Student: The target is argininosuccinate lyase from an Ignavibacteria bacterium, possibly just one domain of it: MKKAFYLAVFAVLFFAASQEVSAQAAQDFTLVNQTGVSIYQLHVSPSDTKMWGDDVLASGVLNSGTQTGIVFSPANEVCLYDIKVTDKDGSSLYWTGVDLCKYAEITLYYDFDKAEGTATFK

The starting design is a 91-residue minibinder: LNAYIKLALKQFKEYAKKQGLKGDPKIAADLFLEMQFELKDAGASKLAEDRVYAKYRKLAEKNGIDFDDFLDLQERFWRSPDSPNLIKKPQ

How does it sit on the target?

Tutor: Every structure and binding outcome here comes from computation, with nothing measured. The binder's first, second and fourth helices gather around the target's loop residue Met51. Binder Lys40 reaches in beside that loop, toward target Asp82, while the third helix lies near target Lys84 and Gly90. The binder's tail runs along target Val71 to Ser73.

Student: With that design as the template, would swapping in a candidate with lysine 88 to glutamine improve our hit?

Tutor: No, it's predicted to be a lateral change. Either residue makes a backbone hydrogen bond to target Val71, which needs no particular side chain. Glutamine adds packing against Val71, while binder Lys89 stops packing against target Asp54. The template stays.

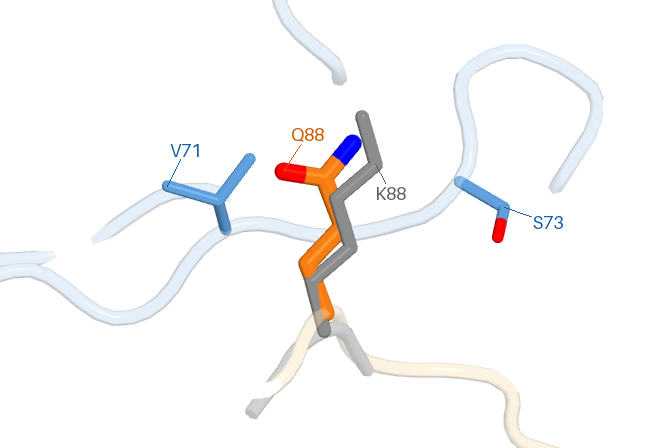
Lysine 88 to glutamine near target Val71 and Ser73, with the old side chain gray, the new one orange and target residues blue. In every panel, a dashed line is a polar contact in that particular model; the text goes by what most predictions agree on, which may be fewer bonds.

Student: How would you rate lysine 46 to arginine?

Tutor: Most likely neutral for predicted binding. In the third helix, lysine rests against target Gly90, whereas arginine hydrogen-bonds to the backbone of target Asp89. Binder Phe37 also gains contact with target Met51, but this isn't enough to displace the template.

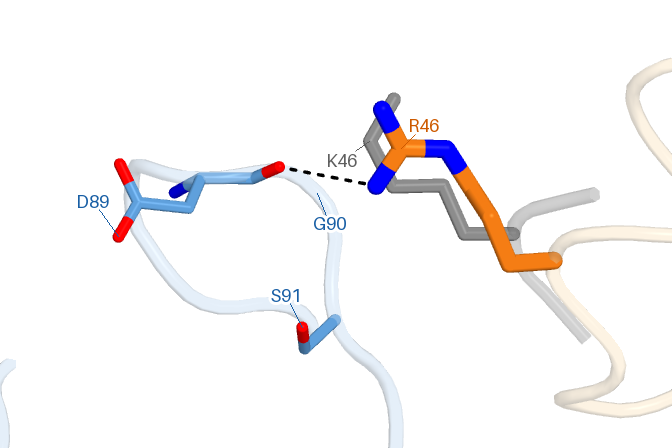
Lysine 46 to arginine near target Asp89, Gly90 and Ser91.

Student: Does a candidate with tryptophan 78 to arginine bind more or less avidly?

Tutor: Less avidly, the prediction says. From the fourth helix, tryptophan covers target Met51, Gly53 and Asp54. The candidate has no reliable placement, so its contacts are unknown, but a flexible, charged chain probably substitutes poorly for that broad ring.

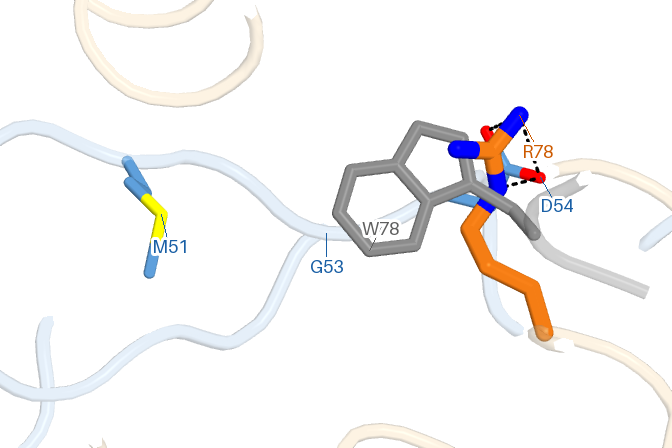
Tryptophan 78 to arginine near target Met51, Gly53 and Asp54.

Student: Would leucine 86 to alanine be worth keeping?

Tutor: No, predicted binding declines. This tail leucine lies against target Pro46 and makes a backbone hydrogen bond with target Ser73. Alanine could make that bond too, so the missing hydrophobic bulk is the likelier cause, though the candidate's position is too uncertain to check.

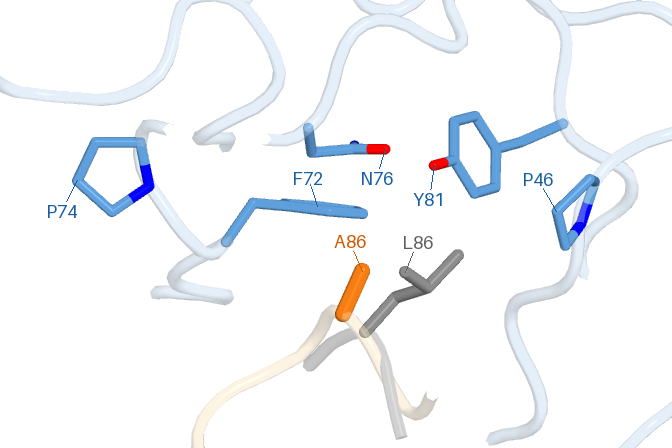
Leucine 86 to alanine near target Pro46, Phe72 and Pro74.

Student: Would phenylalanine 32 to leucine hurt how the binder sticks?

Tutor: Yes, it's predicted to hurt. The ring, on the second helix, presses against target Met51, and with leucine no convincing complex emerges. Methionine packs well against aromatic faces, so a smaller, nonaromatic side chain may fill this space less well.

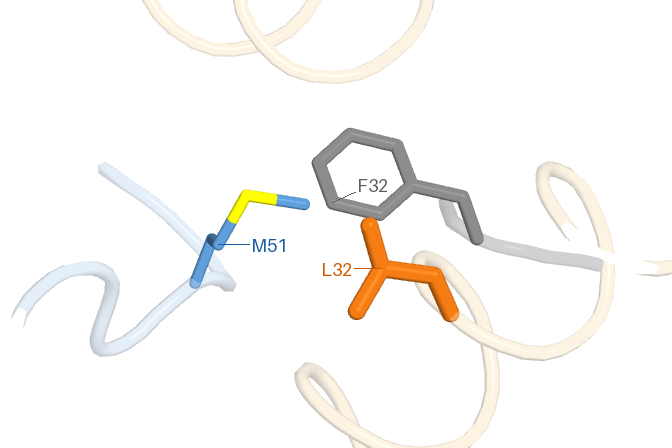
Phenylalanine 32 to leucine beside target Met51.

Student: Would leucine 39 to asparagine, glycine 43 to serine and lysine 46 to glutamate together improve on the template?

Tutor: No, a predicted setback, with no dependable binding arrangement. In the template, Leu39 only grazes target Trp52, Gly43 brushes target Lys84 and Tyr94, and Lys46 meets target Gly90. Glutamate might be repelled by target Asp89, or the other mutations might disturb the binder's second helix and following loop. We can't separate these effects.

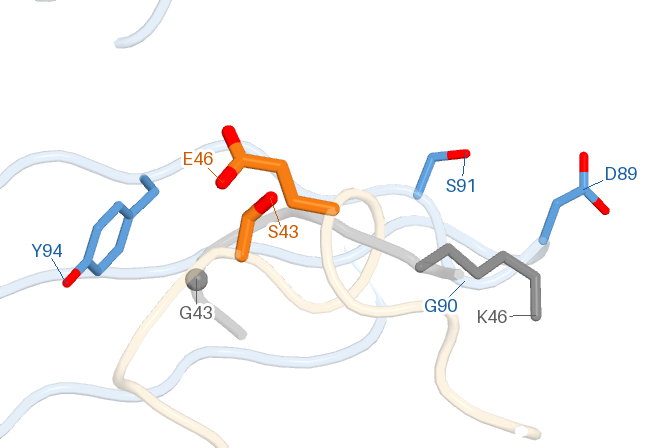
Lysine 46 to glutamate and glycine 43 to serine, overlaid on the template's pose near target Asp89, Gly90 and Tyr94.

Student: What's your rating of lysine 40 to arginine?

Tutor: Most likely harmful to predicted binding. This second-helix lysine forms a salt bridge with target Asp82, hydrogen-bonds to target Ser45 and the backbones of Pro46 and Thr49, and lies along target Thr49 through Trp52. Arginine keeps the charge, yet the model can't place it with confidence. Its wide, flat tip may not fit a site suited to lysine's compact amino group.

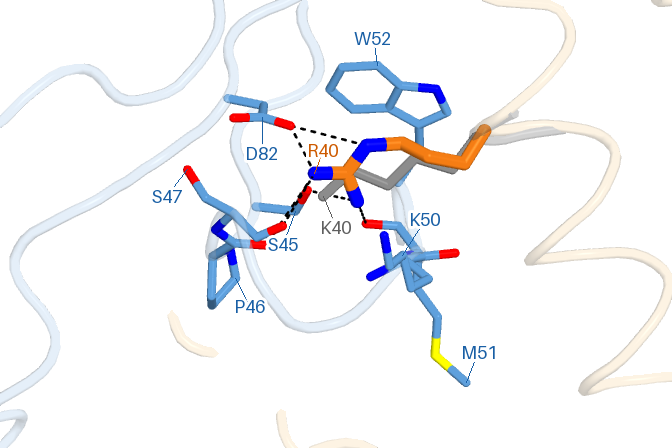
Lysine 40 to arginine near target Ser45, Pro46, Trp52 and Asp82.

Student: Take alanine 44 to glutamine, glutamate 75 to tyrosine and isoleucine 87 to valine. More avid or less?

Tutor: Less avid, by prediction, and the docking is uncertain. The binder's loop residue Ala44 sits against target Ser92 and Leu93, its Glu75 has no consistent partner, and its Ile87 nestles among target Val44, Val56, Ile70 and Phe72. Glutamine could crowd the first site, or valine could underfill the hydrophobic patch, but neither is tested alone.

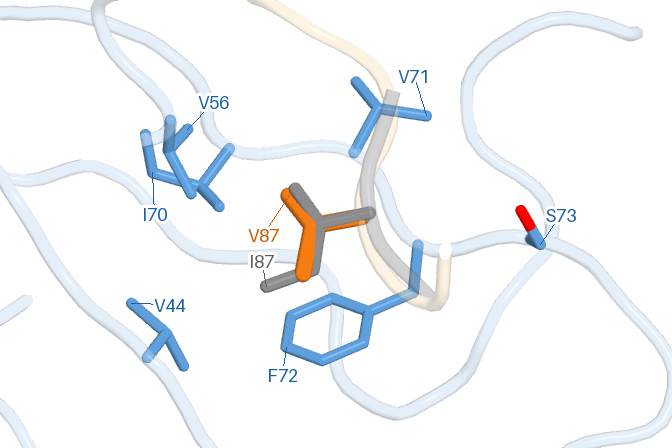
Isoleucine 87 to valine among target Val44, Val56, Ile70 and Phe72.

Student: If we adopted lysine 40 to methionine, would it be worth keeping?

Tutor: No, binding is expected to decline, and no trustworthy pose appears. Methionine resembles lysine's long stem but can't supply the salt bridge to target Asp82 or donate those hydrogen bonds. Taken with arginine, this suggests the site needs both the charge and the shape.

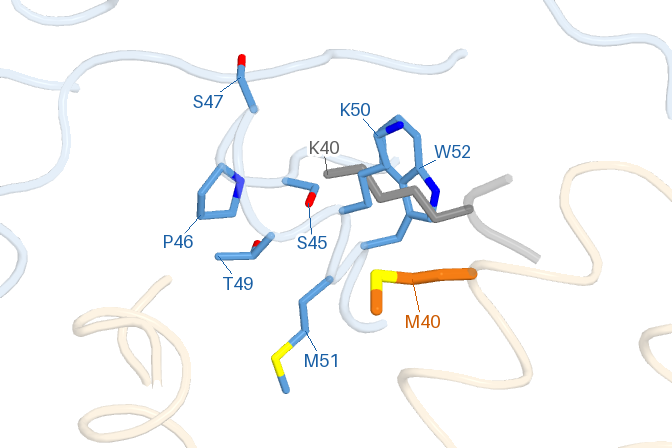
Lysine 40 to methionine near target Ser45, Pro46, Thr49 and Trp52.

Student: Does phenylalanine 32 to glutamate hurt binding?

Tutor: Yes, it's predicted to, leaving the binder's position unresolved. The ring against target Met51 gives way to a charged group that favors water, probably a poor partner for a nonpolar side chain.

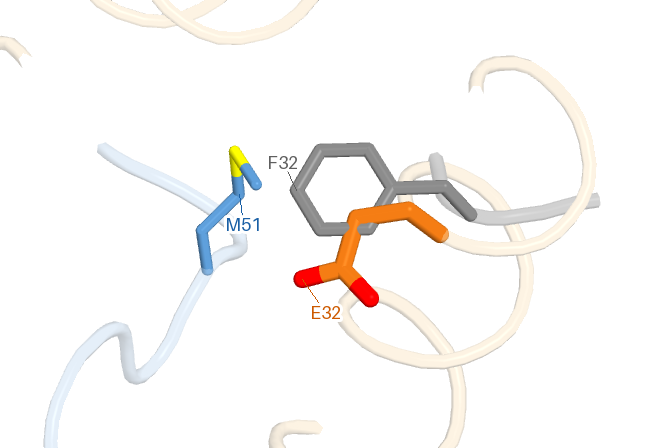
Phenylalanine 32 to glutamate beside target Met51.

Student: Would a candidate with tyrosine 4 to arginine, lysine 40 to leucine and arginine 79 to tyrosine improve our hit?

Tutor: No, the prediction is a setback, without a settled pose. In the template, Tyr4 touches target Thr49 and Met51, and Arg79 touches target Ala58. Leucine can't reproduce the polar bonds of binder Lys40, making it the natural suspect given the earlier substitutions there. The other two mutations can't be judged from this.

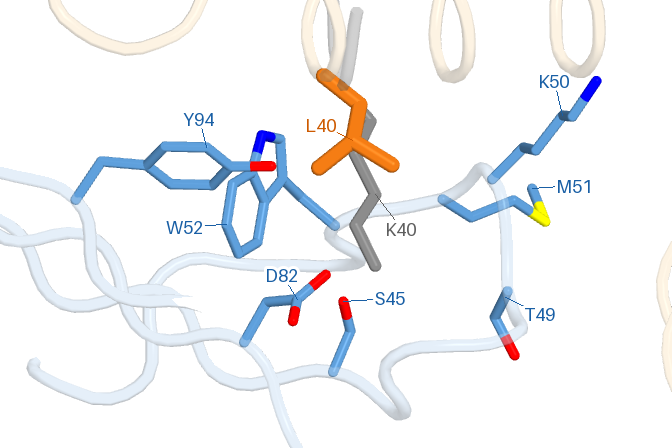
Lysine 40 to leucine, overlaid on the template's pose near target Ser45, Trp52 and Asp82.

Student: How does phenylalanine 32 to tryptophan rate?

Tutor: Most likely beneficial to predicted binding. Tryptophan meets target Met51 just as phenylalanine does, and binder Lys88 gains packing against target Val71. Those contacts explain little, but since leucine and glutamate both fare worse, a large aromatic surface seems to suit this position. This candidate becomes the template.

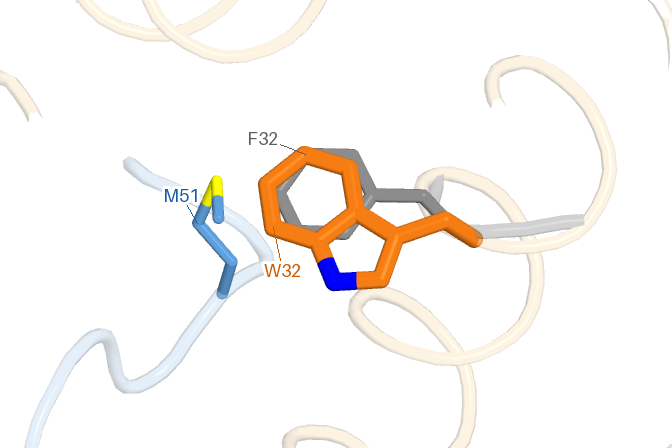
Phenylalanine 32 to tryptophan beside target Met51.

Student: With Trp32 in place, do glutamine 36 to methionine, lysine 40 to arginine and glutamate 49 to isoleucine make it more or less avid?

Tutor: Far less avid in the prediction, with no credible placement. Binder Gln36 leans on target Met51, and isoleucine can't replace the salt bridge from binder Glu49 to target Lys84. Arginine at 40 is already unfavorable alone in the starting design, so it probably contributes, though each mutation's share is unknown.

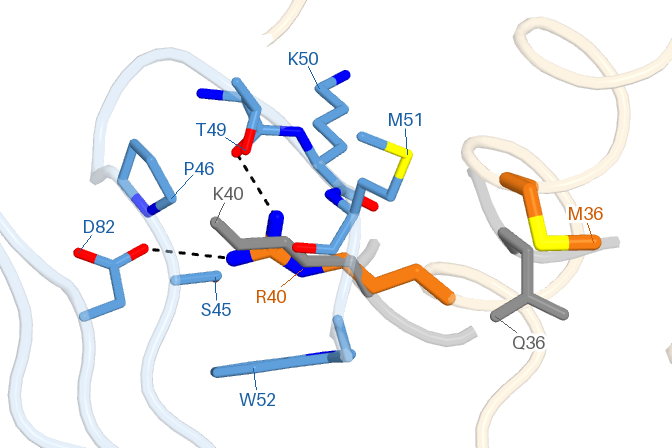
Lysine 40 to arginine and glutamine 36 to methionine near target Met51, Trp52 and Asp82.

Student: Are arginine 79 to histidine, asparagine 85 to aspartate and isoleucine 87 to tyrosine worth adopting together?

Tutor: No, predicted binding declines sharply, and the complex is poorly defined. In this template, Arg79 forms a salt bridge with target Asp54, which mostly neutral histidine would struggle to keep. Binder Asn85 skims target Asp54 and Ser73, so aspartate could bring repulsion. Tyrosine may be too bulky and polar for the patch that holds binder Ile87. Any of these could contribute.

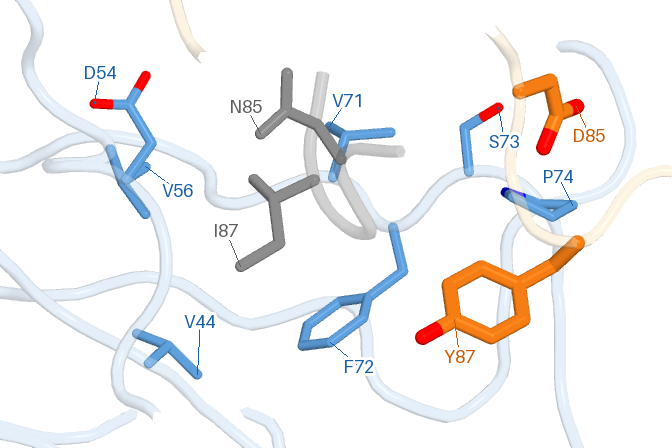
Isoleucine 87 to tyrosine and asparagine 85 to aspartate, overlaid on the template's pose near target Val44, Asp54, Val56 and Phe72.

Student: Would tyrosine 4 to arginine, isoleucine 5 to glutamate and lysine 46 to arginine hurt?

Tutor: No, they're predicted to help a great deal. In the first helix, Tyr4 packs against target Thr49 and Met51, while Arg4 hydrogen-bonds to Thr49 and touches target Pro46. Binder Ile5 rests on that same threonine, while Glu5 hydrogen-bonds to the backbone of target Lys50. Binder Arg46 keeps the contact with target Gly90 and adds a bond to the backbone of target Asp89. Binder Asn2 also gains bonds to target Thr49 and the Asp48 backbone.

These target loops appear to reward polar partners. Arg46 alone makes little difference in the starting design, which hints that the first helix matters, but none of the three is isolated on this template. All three carry forward.

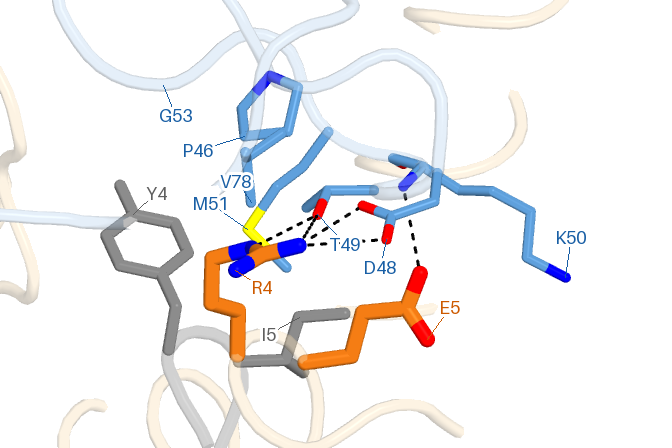
Tyrosine 4 to arginine and isoleucine 5 to glutamate near target Pro46, Asp48, Thr49 and Lys50.

Student: Would lysine 88 to glutamine improve on this new template?

Tutor: No, it's a lateral change in predicted binding. The backbone bond to target Val71 persists, and glutamine adds packing against target Val71 and Ser73. Extra contact needn't mean a better design, and Lys88 stays.

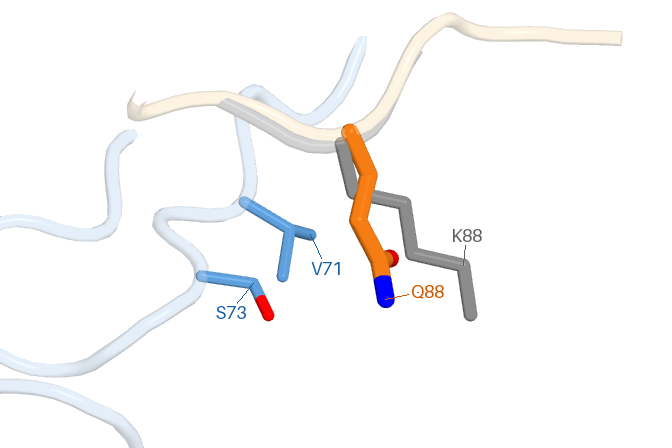
Lysine 88 to glutamine near target Val71 and Ser73.

Student: Which design is best overall?

Tutor: The one carrying Arg4, Glu5, Trp32 and Arg46. It has a confidently modelled interface and far better predicted binding than the start: LNAREKLALKQFKEYAKKQGLKGDPKIAADLWLEMQFELKDAGASRLAEDRVYAKYRKLAEKNGIDFDDFLDLQERFWRSPDSPNLIKKPQ

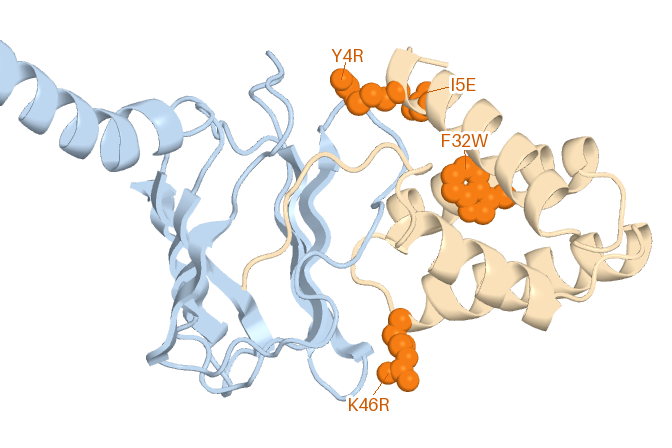
The final complex, with the target pale blue, the binder pale orange and side chains that differ from the start as orange spheres.

Student: So what does this target want from a binder?

Tutor: The predictions favor lysine at binder position 40, bonded to target Asp82 and the neighboring loop. They favor tryptophan at 78 over target Gly53 and Asp54, leucine at 86 against target Pro46, and a large aromatic at 32, although Trp32 no longer shows a clear target contact in the final model.

As a group, binder Arg4, Glu5 and Arg46 are favored as hydrogen-bond partners for the target's loops. Binder Ile87 on the hydrophobic patch and Arg79 beside target Asp54 look worth preserving, though they change only in combinations. Position 88 bonds through its backbone and accepts lysine or glutamine.

The predictions argue against replacing binder Lys40, even with arginine, against trimming Leu86, and against trading the rings at 32 and 78 for smaller or charged side chains.